The surface covered by this nanobody was a mostly helical face of acyl carrier protein, where exposed leucine, valine and methionine side chains lay among glutamates and aspartates. All structures and binding outcomes described here were computed by a model, and none was measured.

Target sequence: MQAVRAAVLKRMRVGVTAPWVQAPVVTNASRLFSAEAHGTYLDKHVVTDRVLSVVKKMQKVDSAKVTPNAHFQNDLGLDSLDTVEVVMAFEEEFAIEIPDADADKITSCADAIEYIASQPRAK

Starting nanobody sequence: QLQLVESGGGLVQAGGSMRLSCAASRNIYGYVMGWHRQAPGKQRELVAKIARGVTKYADSVKGRFTISRDNTKNTVYLQMNSLKVEDTAVYYCAATNPKTGEYYWGQGTQVTVSS

Residues are numbered sequentially along each chain, not by an antibody scheme. In the starting complex, the binder's CDR2 placed Ala51 against target Val84, Val54 against Leu81 and Val84, Lys49 against Leu81, and Arg52 against Val84 and Met88. Binder Lys49, Arg52 and Lys56 formed salt bridges with target Glu85, Glu91 and Asp79, respectively. From CDR1, Val32 touched target Glu85 and Met88. In CDR3, Asn97 hydrogen-bonded to target Glu92, Pro98 rested on Met88, and Lys99 ran along Ala89 and Glu92 to pair with Glu93. Each design was made from the best one so far, called the parent, which at first was the starting nanobody.

Ala51→Arg + Asn97→His scored far below the parent. The variant could not be placed on the target with confidence, so nothing reliable could be said of its contacts. Ala51 had sat against target Val84, where a long, charged arginine probably lacked room. The hydrogen bond from Asn97 to target Glu92 may also have suffered, and the two effects could not be separated.

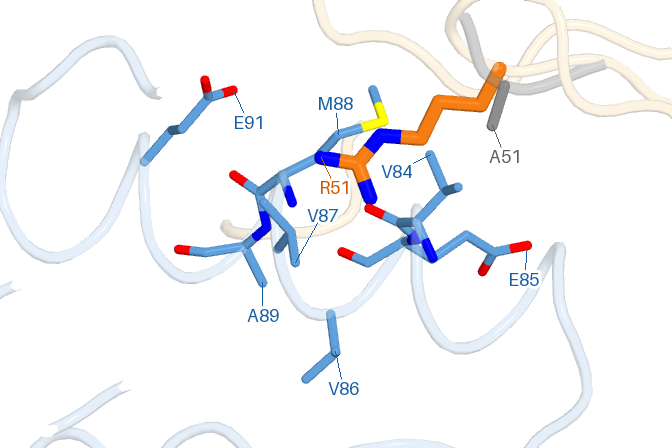
Ala51→Arg laid onto the parent's pose, with the old side chain in gray, the new one in orange, and target residues including Val84, Glu85 and Met88 in blue. Each close-up shows one of several predicted models, with close polar atoms joined by dashes; some don't hold up in repeat predictions, and the text doesn't count them.

With Ala51→Leu + Pro98→Asn, predicted affinity was much lower. Again no dependable binding mode emerged. Both original residues had made nonpolar contacts, Ala51 with target Val84 and Pro98 with target Met88. Leucine added bulk at the first site, while asparagine put a polar group at the second and removed proline's restraint on the loop. Either could have been responsible.

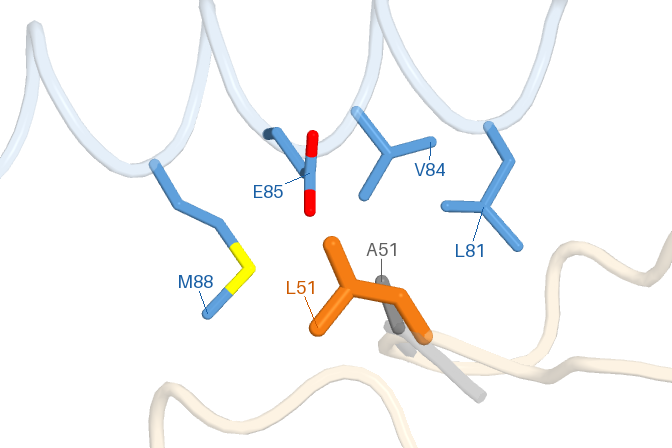
Ala51→Leu beside target Leu81, Val84, Glu85 and Met88.

Gly30→Ala + Val54→Ile came out level with the parent in the prediction and was not kept. Alanine, like the glycine before it, only grazed target Met88. Isoleucine preserved valine's contacts with target Leu81 and Val84 and also reached Ser80. A little extra hydrocarbon seemed to fit at both positions without offering any advantage.

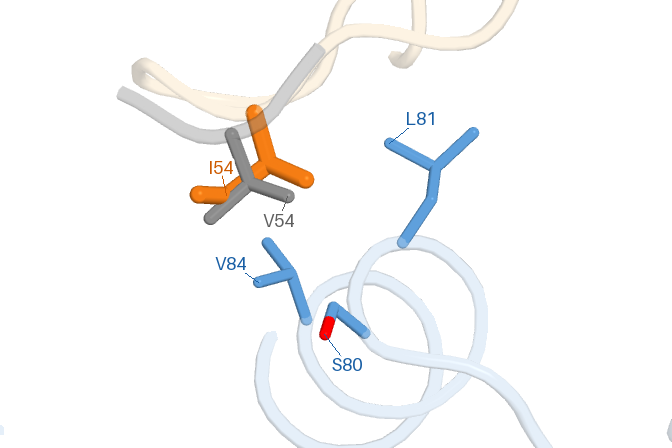
Binder Val54→Ile with target Ser80, Leu81 and Val84.

Ala51→Leu alone was predicted to destabilize the complex severely. Alanine's contact with target Val84 gave way to an uncertain placement of the whole binder. This substitution was therefore enough to account for the earlier loss alongside Pro98→Asn. Since leucine is chemically a good partner for valine, the likely problem was size, which would also fit the arginine result.

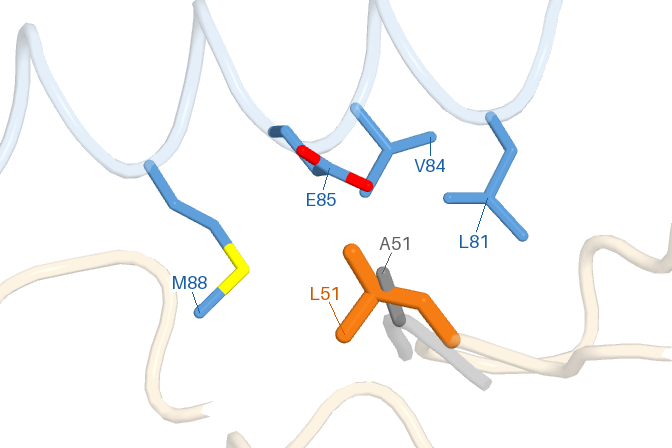
Ala51→Leu and the surrounding target residues Leu81, Val84, Glu85 and Met88.

Gly53→Arg left predicted affinity about where it was, and the parent stayed. Glycine had made no consistent contact, whereas arginine lay against target Asp100 and formed a salt bridge with it. Neighboring binder Arg52 also gained a hydrogen bond to the backbone of target Ile98. These additions did not explain the flat result, though the cost of desolvating and ordering an arginine can cancel the benefit of a surface ion pair.

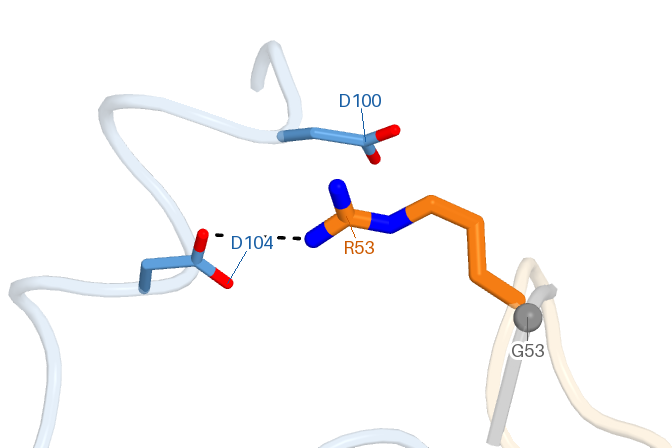
Gly53→Arg near target Asp100 and Asp104.

Arg52→Glu + Pro98→Leu fell far behind in the prediction. No trustworthy arrangement of the two proteins was found. Arg52 had paired with target Glu91 while lying across Val84 and Met88, so glutamate plausibly turned an attraction into a repulsion. Replacing the proline that rested on target Met88 may have added to the damage.

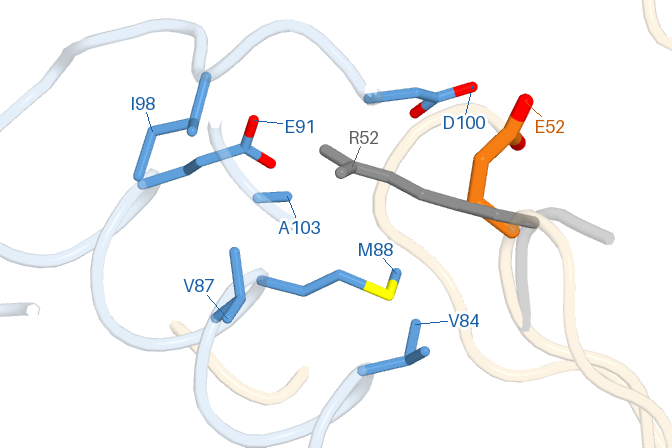
Arg52→Glu laid onto the parent's pose, among target residues including Val84, Met88, Glu91 and Asp100.

For Val32→Tyr + Val54→Tyr, the model predicted a large drop in affinity. It gave no convincing pose from which to read new contacts. Binder Val32 had fitted against target Glu85 and Met88, and binder Val54 against target Leu81 and Val84. An aromatic ring was probably too large for one or both sites, although the smaller step to isoleucine had been tolerated at position 54.

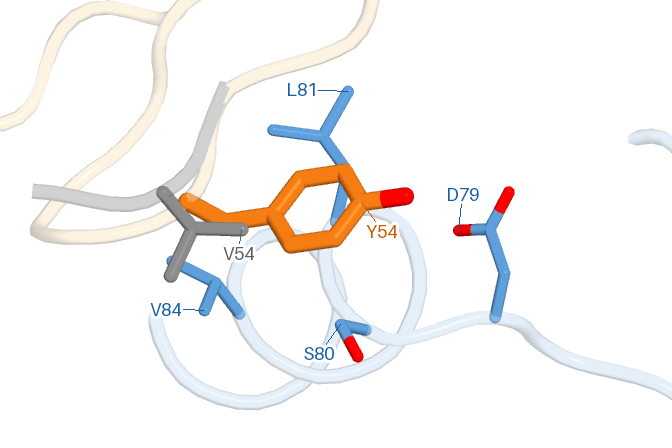
Binder Val54→Tyr superimposed on the parent's pose, with target Asp79, Ser80, Leu81 and Val84.

The single substitution Arg52→His scored far below the parent. Histidine still touched target Val84 and Met88, but the salt bridge to Glu91 was gone. Because histidine is shorter than arginine and mostly uncharged at neutral pH, this suggested that covering the nonpolar patch was not enough, and that position 52 also had to deliver a positive charge to the acid beyond it.

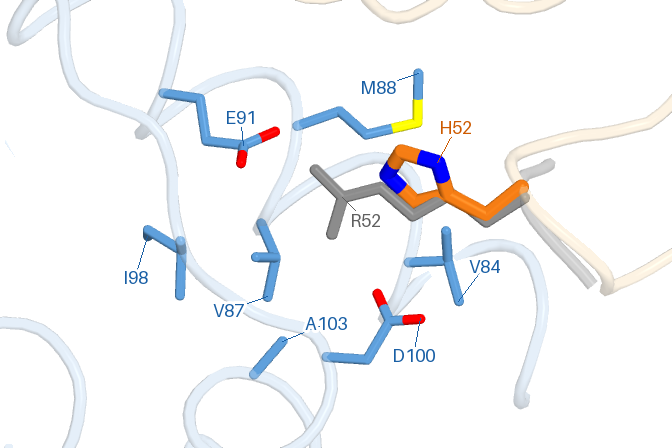
Arg52→His with target Val84, Val87, Met88 and Glu91.

Tyr29→Arg raised predicted affinity, and this design became the parent. Tyrosine had only brushed target Met88, while arginine formed a salt bridge with Glu91 and lay against Glu97. Binder Arg52 also picked up a hydrogen bond to the backbone of target Ile98. The gain probably came from turning an underused CDR1 position into a partner for the acidic edge of the site.

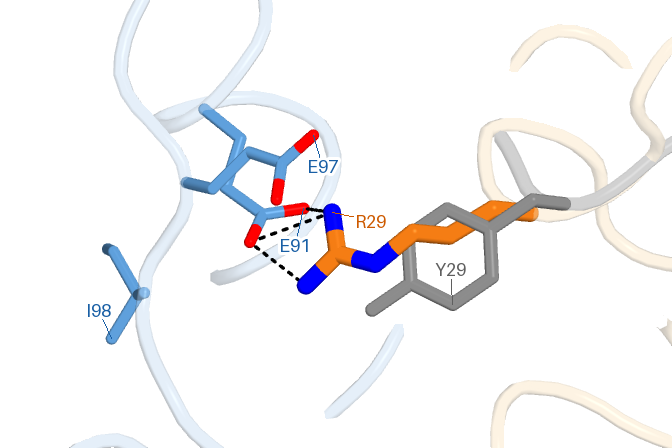
Tyr29→Arg alongside target Glu91, Glu97 and Ile98.

Val32→Ile + Asn97→Arg + Lys99→Leu scored about the same as the new parent and was not carried forward. Ile32 kept the contact with target Glu85 and added Met88. Arg97 replaced a hydrogen bond to target Glu92 with a salt bridge. Leu99 gave up lysine's salt bridge to target Glu93 but nestled against the target's Val54, Ala89, Glu92 and Glu93, and both it and binder Thr100 hydrogen-bonded to Glu92. Elsewhere, binder Lys56 lost its pairing with target Asp79, and Pro98 lost a contact with target Glu85, so gains and losses may have cancelled.

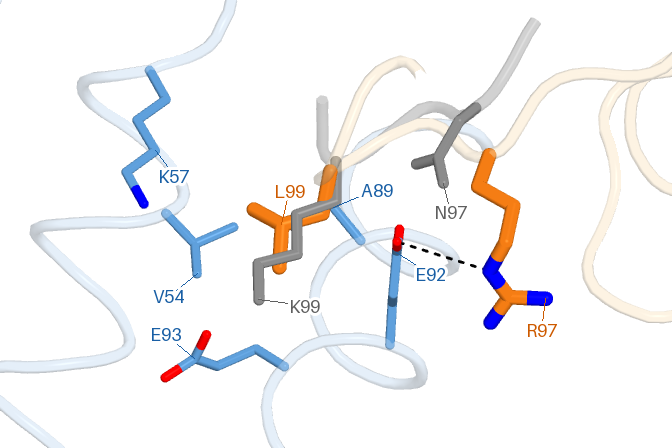
Lys99→Leu and Asn97→Arg facing target Val54, Ala89, Glu92 and Glu93.

Arg52→Tyr was predicted to destabilize the complex greatly. In this parent, Arg52 bridged to both target Glu91 and Asp100 and hydrogen-bonded to the backbone of Ile98. Tyrosine retained the packing against target Val84 and Met88, but offered only a hydrogen bond to Glu91 in place of that network. Binder Pro98 also came away from target Glu85. A neutral donor appeared to be a poor replacement for the charged guanidinium group.

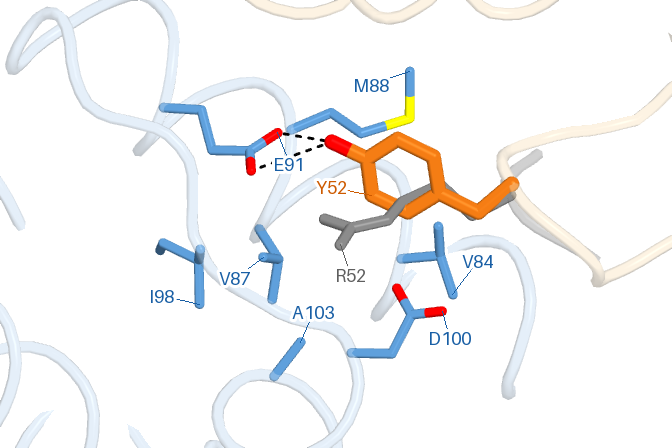
Arg52→Tyr amid target Val84, Met88, Glu91, Ile98 and Asp100.

Predicted affinity was far lower for Val32→Ala + Lys49→Ser + Arg52→His. The model could not settle on a pose. Alanine shortened a side chain that had touched target Glu85, and serine removed the lysine that had paired with the same glutamate and leaned on Leu81. Arg52→His had already been very costly alone, so this design revealed little about positions 32 and 49.

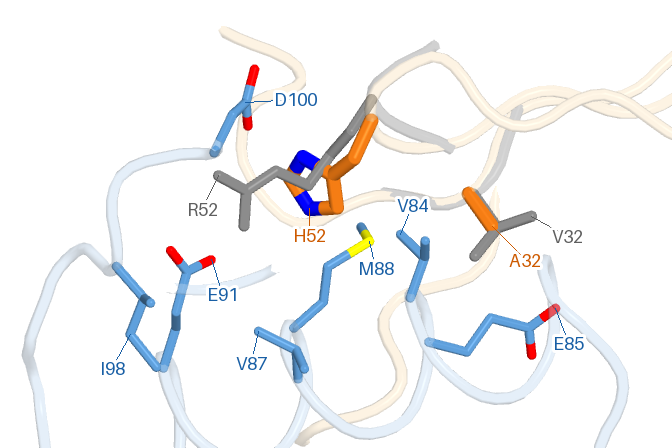
Arg52→His and Val32→Ala laid onto the parent's pose, near target Val84, Glu85, Met88 and Glu91.

Gly53→Arg + Thr96→Arg + Lys99→Leu came out ahead in the prediction and took over as parent. Neither Gly53 nor Thr96 had engaged the target consistently, but now Arg53 formed salt bridges with target Asp100 and Asp104, and Arg96 with target Glu85. Leu99 again exchanged the ion pair with target Glu93 for broader packing that reached the target's Val54, while the binder's own Val54 lost touch with target Ser80. Arg53 and Leu99 had each appeared in a neutral design, which made Arg96 a plausible contributor, but no variant isolated it.

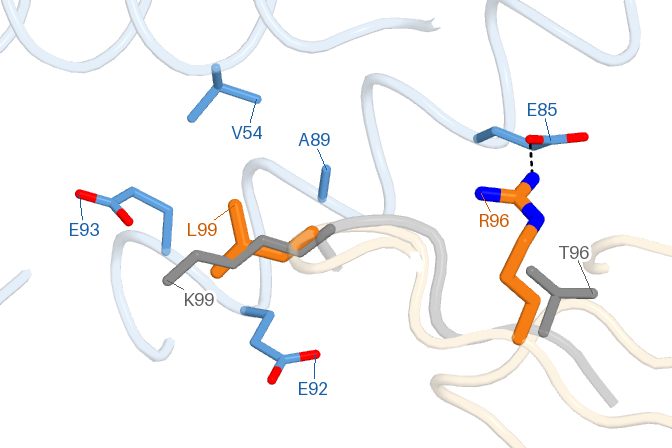
Lys99→Leu and Thr96→Arg with target Val54, Glu85, Ala89, Glu92 and Glu93.

Arg52→Asn scored far below this parent. The binder adopted a different pose, in which asparagine touched target Leu81 and Glu85 and hydrogen-bonded to Asp82 and Glu85. None of the arginine's contacts with target Val84, Met88, Glu91, Ile98 or Asp100 survived at this position. Even with more arginines elsewhere in the loops, Arg52 seemed necessary to hold the binder's orientation.

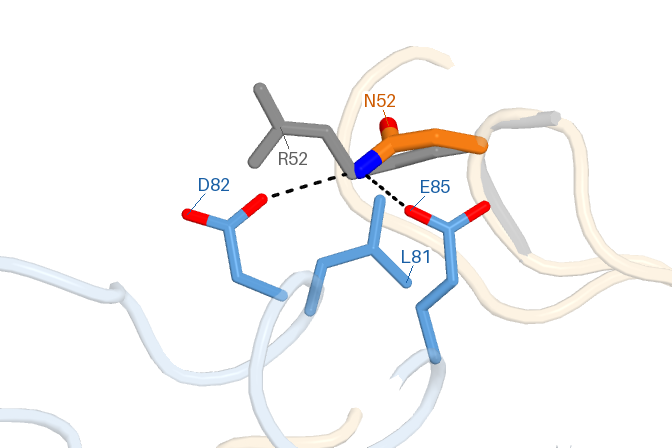
Arg52→Asn with the parent laid onto the variant's pose, beside target Leu81, Asp82 and Glu85.

Gly30→Arg + Thr55→Ala was predicted to stabilize the complex, and both substitutions passed into the parent. Where glycine had scarcely reached target Met88, arginine lay against Glu92 and formed a salt bridge with it. Binder Arg29 gained a hydrogen bond to the backbone of target Ile98, and binder Val54 regained target Ser80. Position 55 made no lasting contact as either residue, so Arg30 was the likelier cause, though an indirect effect of Ala55 could not be excluded.

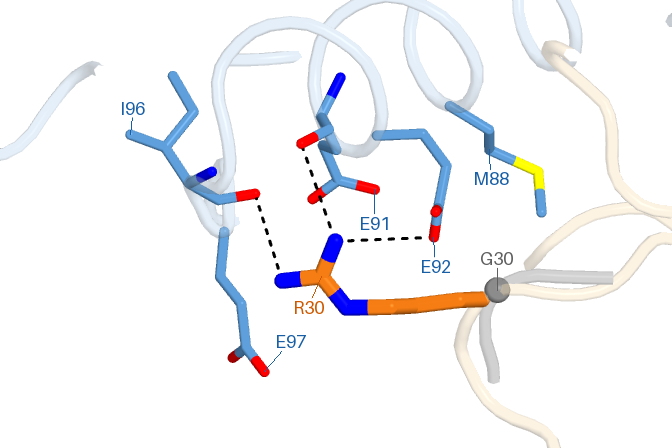
Gly30→Arg near target Met88, Glu91, Glu92 and Glu97.

Arg96→Asn + Asn97→Tyr came out behind in the prediction and was dropped. Asn96 made no regular contact where arginine had paired with target Glu85. Tyr97 packed against and hydrogen-bonded to target Glu92, which Asn97 only skimmed in this parent, but binder Leu99 lost its contacts with target Val54 and Ala89. The missing salt bridge, the poorer packing or both apparently outweighed what tyrosine added.

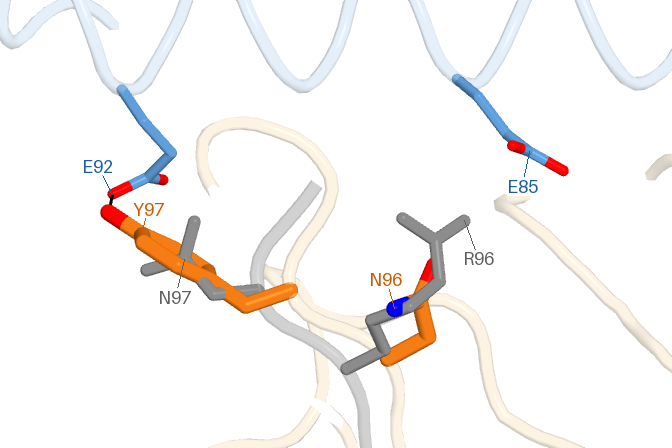
Asn97→Tyr and Arg96→Asn opposite target Glu85 and Glu92.

Arg53→Ser made little difference to predicted affinity, so the parent was retained. The salt bridges to target Asp100 and Asp104 disappeared, serine found no steady partner, and binder Lys56 lost a contact with target Leu81. As with Gly53→Arg alone, the contacts changed more than the outcome did, suggesting that ion pairs from this position contributed little overall.

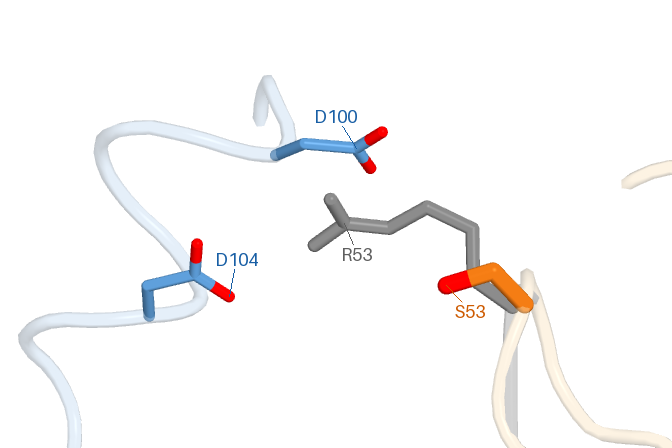
Arg53→Ser beside target Asp100 and Asp104.

The best design overall carried Tyr29→Arg + Gly30→Arg + Gly53→Arg + Thr55→Ala + Thr96→Arg + Lys99→Leu. Its predicted affinity was far higher than that of the starting nanobody, and its interface was modelled with confidence.

Final nanobody sequence: QLQLVESGGGLVQAGGSMRLSCAASRNIRRYVMGWHRQAPGKQRELVAKIARRVAKYADSVKGRFTISRDNTKNTVYLQMNSLKVEDTAVYYCAARNPLTGEYYWGQGTQVTVSS

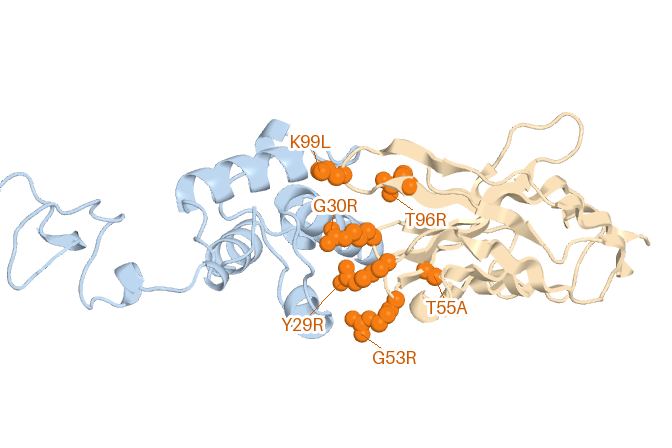
The whole final complex, with the target in pale blue, the binder in pale orange, and side chains that differ from the start as orange spheres.

Against this target, the predictions favored a close fit over Leu81, Val84 and Met88, surrounded by long, positively charged side chains. Binder Arg52 served both roles, covering the nonpolar patch while reaching target Glu91, Asp100 and the Ile98 backbone, and every replacement tried scored far lower. Nearby, the preferred designs kept a small alanine at binder position 51 and compact aliphatic residues at 32 and 54. They also retained Lys49, Lys56 and Pro98, although none of these was tested alone.

Around that center, the predictions favored arginine at binder position 29, facing target Glu91, and, as parts of combined substitutions, at 30 and 96, facing target Glu92 and Glu85. Leucine was accommodated at binder position 99, while arginine at 53 appeared optional, so an extra salt bridge was no guarantee of higher predicted affinity. The changes to avoid were bulk at position 51, aromatic rings at 32 and 54 together, and any loss of reach or positive charge at 52.